Minibinder mutations against a TIGR04338 family metallohydrolase

The target was a TIGR04338 family metallohydrolase from Propionibacteriaceae.

Target sequence: MCGVQGPDPDRDAVYDGERRLEQAVDVGALRAFGRSWQLEPEQRFRTLAAAQTFATLACLERGAAPVLVRHRAGDRKSHYSPADATIALASWGGTRLTLVHELAHHFVAEESRDQPSHGPAWRTRMLELLAHNGAPQQATFLRLAWAELELATPRPQG

Starting binder sequence: MAEKSGRLSKEEIRQLRSVALNIEQSKSSRGRELKREVEKAVIEFAKTGSLKALRKILDLLTQ

Here is the predicted structure of the unmutated complex.
Amino acid sequence: MCGVQGPDPDRDAVYDGERRLEQAVDVGALRAFGRSWQLEPEQRFRTLAAAQTFATLACLERGAAPVLVRHRAGDRKSHYSPADATIALASWGGTRLTLVHELAHHFVAEESRDQPSHGPAWRTRMLELLAHNGAPQQATFLRLAWAELELATPRPQG
Amino acid sequence: MAEKSGRLSKEEIRQLRSVALNIEQSKSSRGRELKREVEKAVIEFAKTGSLKALRKILDLLTQ
């Protein structure tokens, strides 16, 4: 069973930051936050096998348990189910950004208990996943967009 | 840190990404075949937890 896991006060602001990033990626080269950007293009997965490969290699790199990637029927949004470690991709969700979003839930679920779904831990994992999977400029842009929305992204400390 | 507990090293991950994600538009039949083998092996790992097929591919890549 997958459902609401309790309060998620930052959810709307998190999605606002993601929309700002998506719009910036669509443009590619722009000025924002007082500087110029050349953002990495979106990575699209033509097949489920390609999406599964991306997700599996990200899990292996982190030492996380594997996740299964499948299609989600209909027009519903992509979703991560912690009960069976499964990412269900919407038909429009075969992109790096979407897959990283759901993988961040998987990583938080394995390491932390009782975290808000889009809380600081999730935000940090999202940025790490972008940076380590071919999109470091997108990660920096998203961090700045979230900072403008007053969302913290704590660094992991050794 | 990346060895015995069902993990691959960062270099091994980079090699697999290069084969499977960076050459998916390759017109070489050898490159396409190797990509498919990686895809099969990652599905096997995702379902079973076994790295056996992935390690076989890595051995071939490193000769």

All structures and outcomes here came from computed predictions of the interface, not from measurements of binding.

1. Leu21 to Trp changed a residue in the binder's first helix that lay against target Thr53 and Phe54. Predicted affinity was lower than for the starting design, which remained the running best. The tryptophan found no stable partner, and binder Arg7 and Leu51 lost touch with target Gly63 and Leu60, respectively. The indole ring was probably too bulky for this spot.

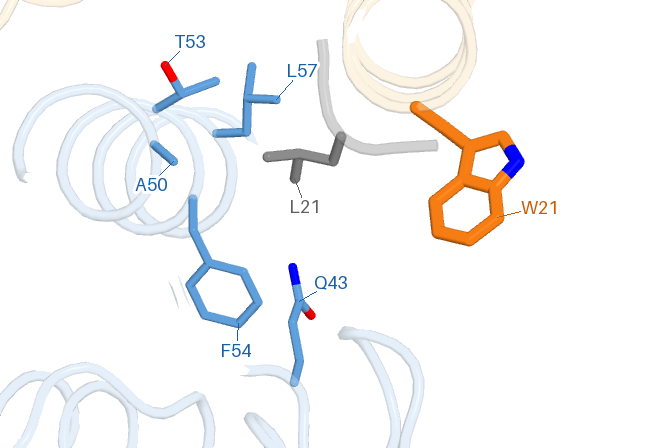
Leu21 to Trp, with the old side chain in gray, the new one in orange, and target residues including Thr53, Phe54 and Leu57 in blue. Throughout, dashed lines are the polar contacts of just the one model drawn; the text goes by what most predictions agree on, which may be fewer bonds.

2. Leu16 to Met, also in the first helix, replaced a side chain resting on target Leu57. The mutation was computed to be unfavorable and was dropped. Methionine still reached Leu57, and binder Leu8 gained contact with target Leu60, so the contacts did not explain the decline. A flexible, unbranched chain may fit here less snugly than leucine.

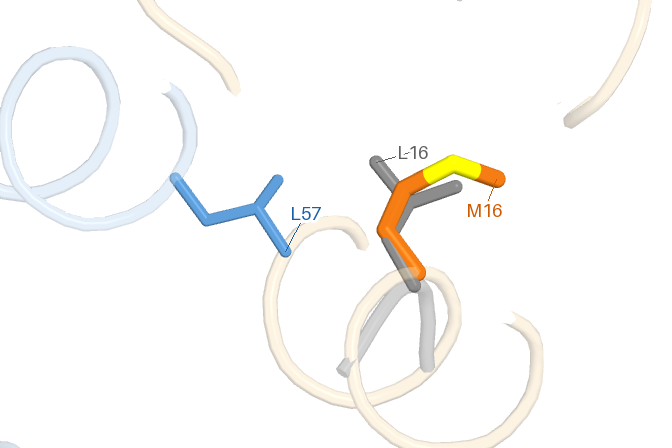
Leu16 to Met beside target Leu57.

3. Leu54 to His altered a residue in the binder's fourth helix that only grazed target Leu60. Predicted affinity was much lower, and the leucine stayed. The mutant could not be placed on the target with confidence. Since so little direct contact was at stake, the polar imidazole may have disturbed the binder's own hydrophobic packing.

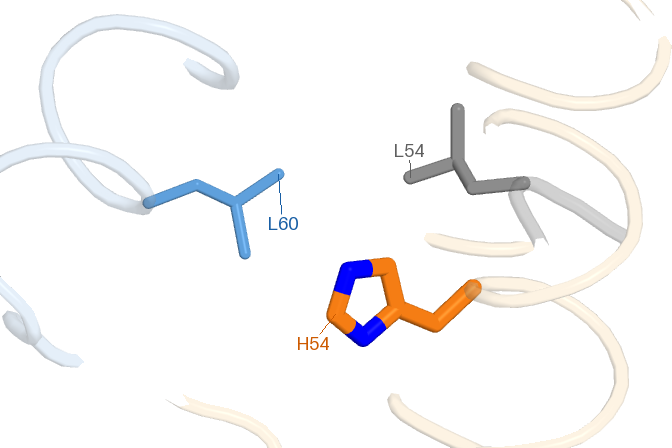
Leu54 to His near target Leu60, with the mutant laid onto the earlier design's pose.

4. Leu16 to Met was combined with Leu21 to Ser; the first leucine had touched target Leu57, and the second target Thr53 and Phe54. The pair was computed to be unfavorable and was not kept. Met16 stayed on Leu57 while Ser21 made no lasting contact, and binder Leu8 and Ala46 picked up target Leu60 and Leu68, respectively. Met16 alone had already lowered predicted affinity, so the serine need not have been responsible.

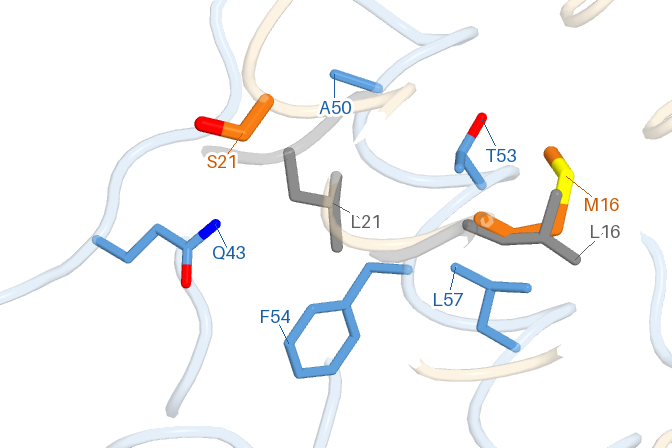
Leu21 to Ser and Leu16 to Met, with target Thr53, Phe54 and Leu57.

5. Leu8 to Ile changed a loop residue that brushed target Leu60, and Leu21 to Met changed the contact with target Thr53 and Phe54. Predicted affinity was about the same, so the running best stood. Ile8 settled against Leu60 and Met21 kept both partners, while binder Arg7 and Leu51 lost their contacts. These similarly sized hydrophobic residues seemed to redistribute the packing without improving it.

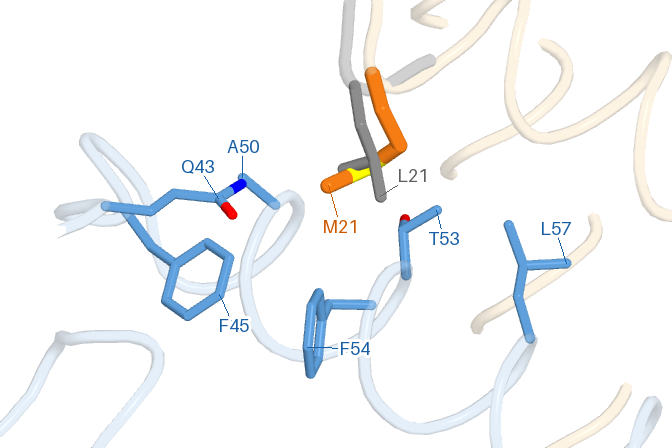
Leu21 to Met among target residues including Phe45, Thr53, Phe54 and Leu57.

6. Leu8 to Met came with Lys47 to Phe in the third helix. The original residues made only glancing contact with target Leu60 and Leu68, respectively. This mutant had lower predicted affinity and was set aside. Met8 remained marginal, whereas Phe47 lay against Leu68. That added hydrophobic contact did not explain the result, and neither mutation could be singled out.

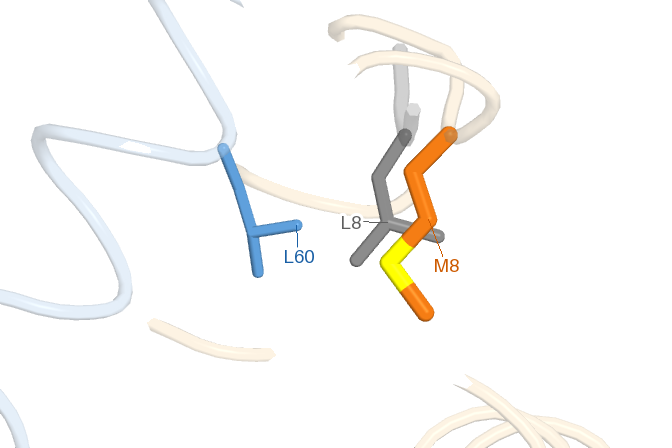
Leu8 to Met next to target Leu60.

7. Arg17 to Lys replaced a first-helix residue that leaned on target Leu57, formed a salt bridge with target Glu61 and hydrogen-bonded to target Asn133. The mutation was computed to be roughly neutral and was not adopted. Lysine preserved those interactions and added a hydrogen bond to the backbone of target His132, although binder Arg7 left target Gly63. Either long, positively charged side chain appeared to suit this site.

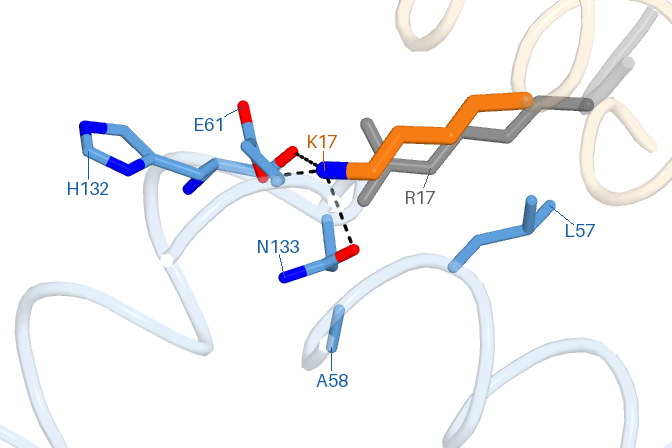
Arg17 to Lys with target Leu57, Glu61, His132 and Asn133.

8. Arg17 to Lys was paired with Glu39 to Arg. Arg17 had engaged target Leu57, Glu61 and Asn133, while Glu39, in the third helix, sat against target Ala49. Predicted affinity was far lower, and both mutations were discarded. Lys17 behaved as before, and Arg39 shifted onto target Ala50 and Thr53. Binder Leu21 gained target Leu57, while binder Arg7 and Leu51 disengaged. Because Lys17 alone had been neutral, the likely cause was the reversed charge or greater length at position 39.

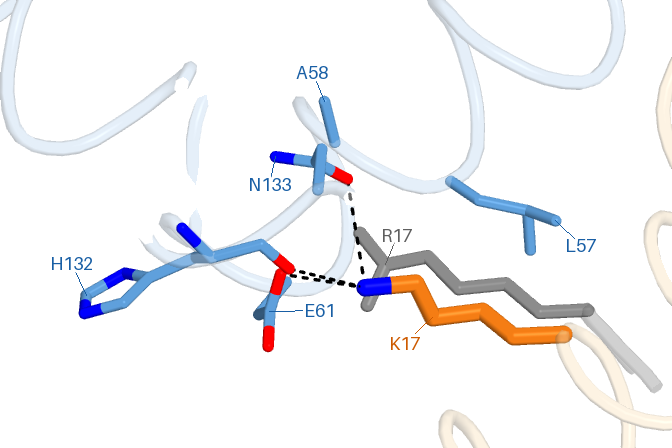
Arg17 to Lys in the double mutant, with target Leu57, Glu61, His132 and Asn133.

9. Glu3 to Arg, in the N-terminal loop, and Ala53 to Gly, in the fourth helix, changed residues with no persistent target contact. Predicted affinity was essentially unchanged, and neither was carried forward. The new residues also stayed off the target, which probably accounted for the result. Elsewhere, binder Ile43 met target Gln52 and binder Ala46 and Lys47 met target Leu68, while binder Arg7 and Leu51 lost their contacts.

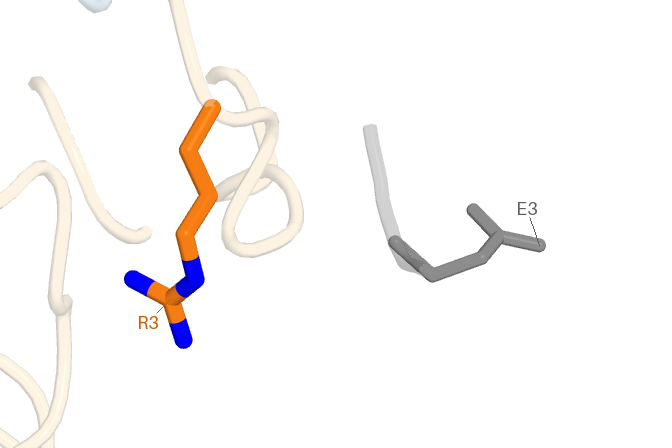
Glu3 to Arg, with the old binder laid onto the new pose and no target residue close enough to draw.

10. Arg7 to Lys changed the loop residue lying against target Gly63. The swap was computed to be about neutral, and arginine was retained. Lysine held no regular contact with the target, suggesting that the Gly63 contact contributed little.

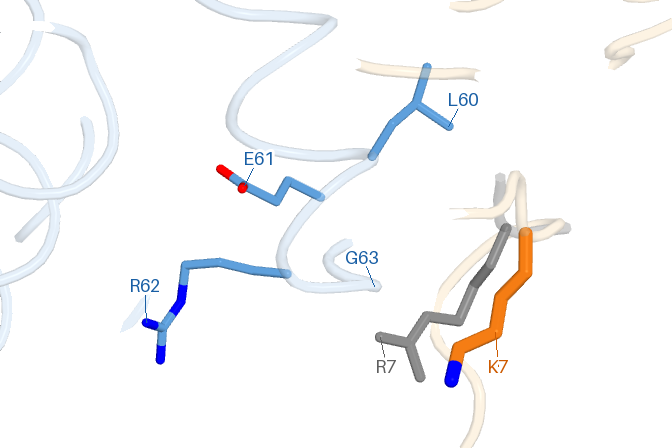
Arg7 to Lys near target Leu60, Glu61, Arg62 and Gly63.

11. Phe45 to Lys removed an aromatic ring in the binder's third helix that spanned target Thr56, Leu60 and Pro66. Predicted affinity was lower, so the phenylalanine stayed. Lysine reached Thr56 and Leu60 but not Pro66. Its narrow chain probably covered this largely nonpolar patch less well, and brought a charge that would be costly to bury.

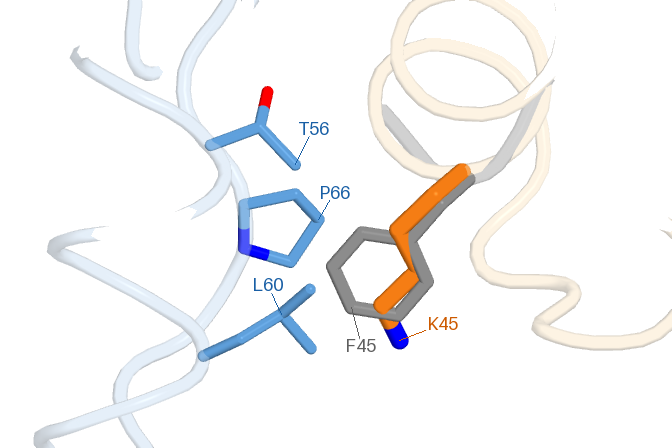
Phe45 to Lys against target Thr56, Leu60 and Pro66.

12. Ile13 to Ala shortened a first-helix side chain that pressed against target Leu60 and Glu61. The mutation was computed to be strongly unfavorable and was rejected. No reliable bound arrangement emerged. Isoleucine likely served as a hydrophobic anchor, filling space that a methyl group could not.

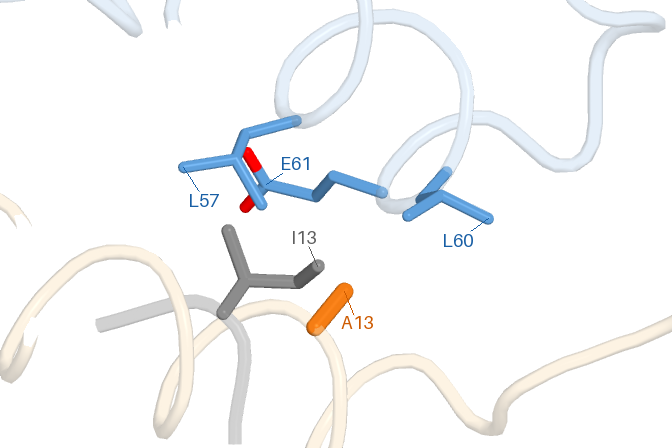
Ile13 to Ala with target Leu57, Leu60 and Glu61.

13. Lys47 to Leu changed the third-helix residue that skimmed target Leu68. Predicted affinity stayed level with the running best, which was kept. Leucine made fuller contact with Leu68, and binder Leu8 gained both packing and a backbone-to-backbone hydrogen bond with target Leu60. As in mutant 6, a hydrophobic residue at position 47 came with no benefit, so this edge of the site seemed to offer little.

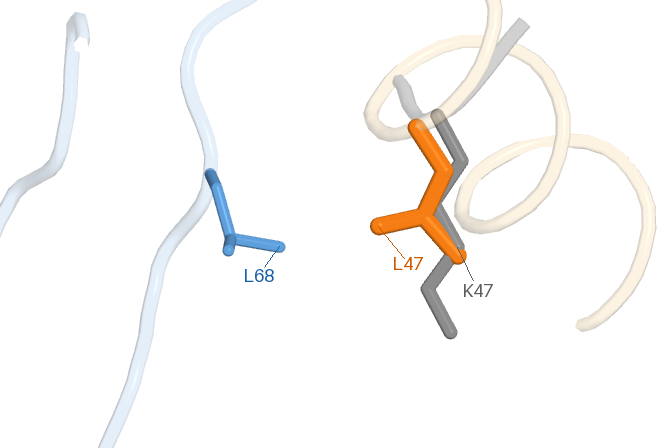
Lys47 to Leu beside target Leu68.

14. Glu39 to Gln replaced the carboxylate next to target Ala49 with an amide of similar size. This was computed to be unfavorable, and glutamate was retained. Glutamine only brushed target Ala49, Ala50 and Thr53. Together with the larger decline in the Arg39 mutant, this suggested a preference for negative charge, although no salt bridge to the target was seen to explain it.

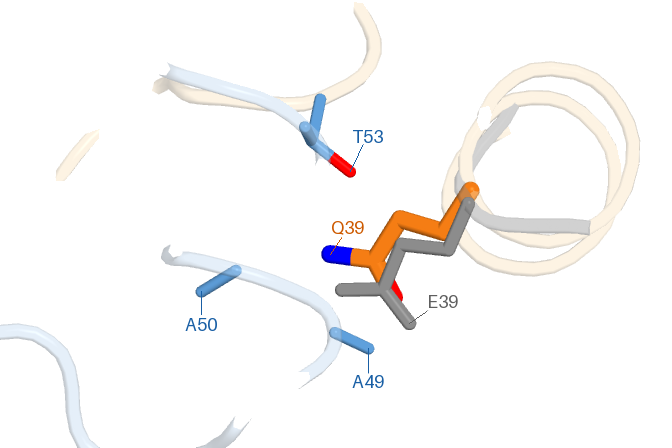
Glu39 to Gln near target Ala49, Ala50 and Thr53.

15. Leu21 to Thr put a small polar residue where leucine had met target Thr53 and Phe54. Predicted affinity was about the same, and the mutation was not kept. Threonine had no stable target contact, and binder Arg7 and Leu51 lost theirs. The same losses had accompanied Trp21, so its penalty more plausibly came from bulk than from missing contacts.

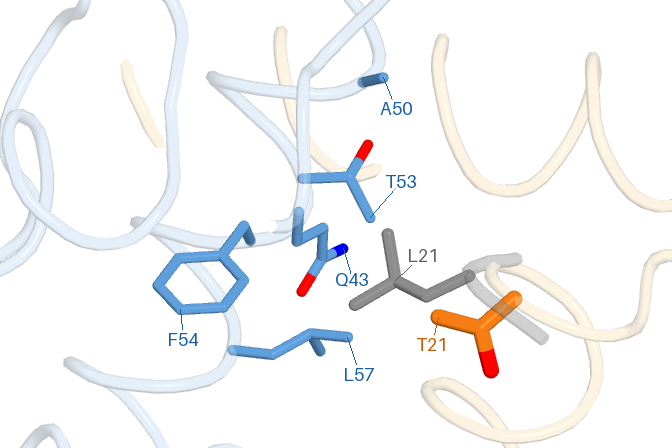
Leu21 to Thr with target Thr53, Phe54 and Leu57.

16. Leu21 to Val shortened the same side chain on target Thr53 and Phe54 while keeping it nonpolar. The change was computed to be roughly neutral, leaving the starting design as the running best. Valine made only light contact with target Thr53, Phe54 and Leu57, again implying that close packing here was dispensable.

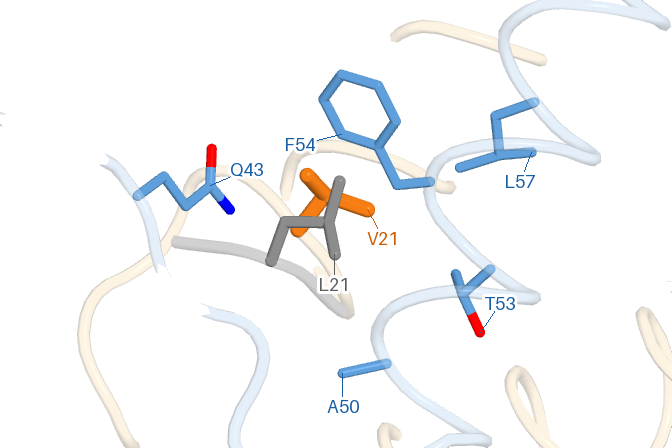
Leu21 to Val with target Thr53, Phe54 and Leu57.

17. Val42 to Ala trimmed a third-helix residue in contact with target Gln52, Thr53 and Thr56. Predicted affinity was much higher, and this mutant became the running best. Ala42 still lay against Thr53 and Thr56, and its backbone now hydrogen-bonded to Thr56. One turn along, binder Ala46 gained contact with target Leu68. The branched valine had probably held the helix away from the target, whereas alanine let it sit close enough for the backbone to take part.

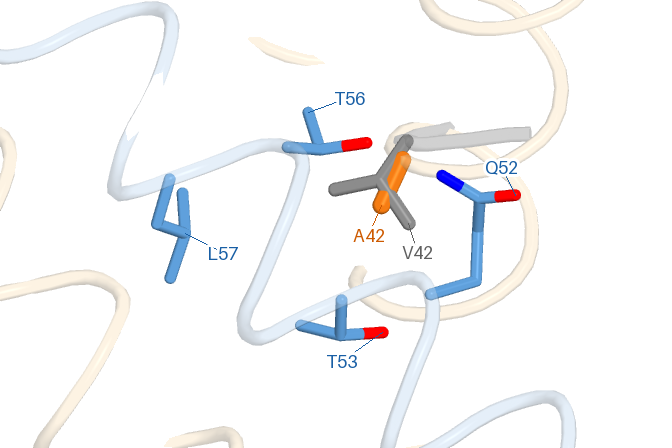
Val42 to Ala facing target Gln52, Thr53, Thr56 and Leu57.

18. Ser5 to Tyr and Ala20 to Val were added to the Ala42 design. Ser5, in the loop, had no consistent target contact, and Ala20, in the first helix, grazed target Thr53. The pair was computed to be favorable and joined the running best. Tyr5 lay across target Ala64 and Ala65, while Val20 still scarcely reached Thr53. An aromatic ring covering these small nonpolar loop residues was a plausible source of the gain, but neither mutation was tested alone.

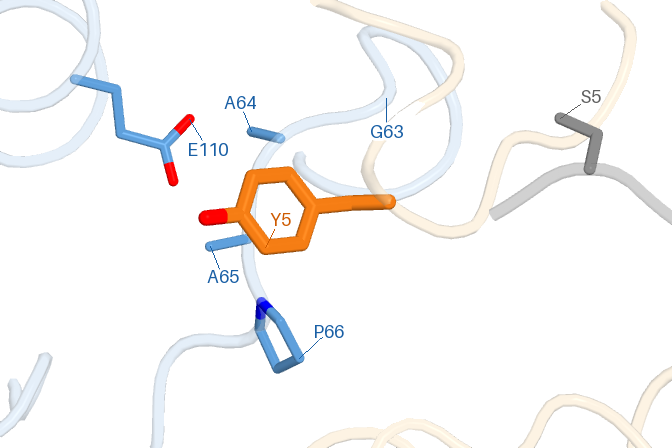
Ser5 to Tyr near target Gly63, Ala64, Ala65, Pro66 and Glu110, with the old binder laid onto the new pose.

19. Leu16 to His and Ala46 to Tyr were made in that new running best, where the old residues touched target Leu57 and Leu68, respectively. Predicted affinity was far lower, and neither was carried forward. The binder adopted a different pose, with His16 against target Gln52 and Thr56 and hydrogen-bonded to the latter, and Tyr46 without a lasting contact. A polar ring at a hydrophobic site, a bulky ring on a closely seated helix, or both could have displaced it.

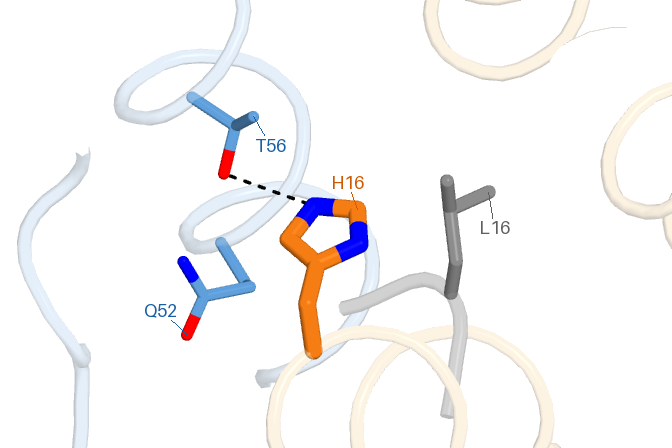
Leu16 to His with target Gln52 and Thr56, the old binder laid onto the new pose.

The best design overall was mutant 18, carrying Ser5 to Tyr, Ala20 to Val and Val42 to Ala. Its predicted affinity was much higher than that of the starting design, and its interface was modelled with confidence.

Final binder sequence: MAEKYGRLSKEEIRQLRSVVLNIEQSKSSRGRELKREVEKAAIEFAKTGSLKALRKILDLLTQ

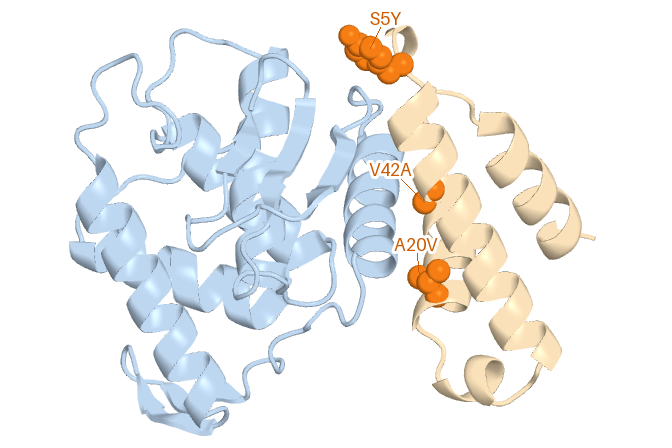
The whole final complex, with the target in pale blue, the binder in pale orange, and side chains that differ from the start as orange spheres.

The predictions favored a binder that covered target Thr56, Leu57, Leu60 and Pro66 with hydrophobic side chains, chiefly binder Ile13, Leu16 and Phe45. They strongly favored a small residue at binder position 42, where alanine allowed a backbone hydrogen bond to target Thr56, with binder Ala46 nearby on target Leu68. Around this center, arginine or lysine at binder position 17 paired with target Glu61, and glutamate was preferred at binder position 39. Binder Tyr5, favored together with Val20, extended the interface to target Ala64 and Ala65.

The binder changes to avoid, by these predictions, were truncating Ile13, putting methionine at 16, lysine at 45 or histidine at 54, and removing or reversing the charge at 39. The pairs His16 with Tyr46 and Met8 with Phe47 were also disfavored. Binder position 21 accepted several small or medium side chains but not tryptophan, and extra hydrophobic contact from position 47 did not by itself raise predicted affinity.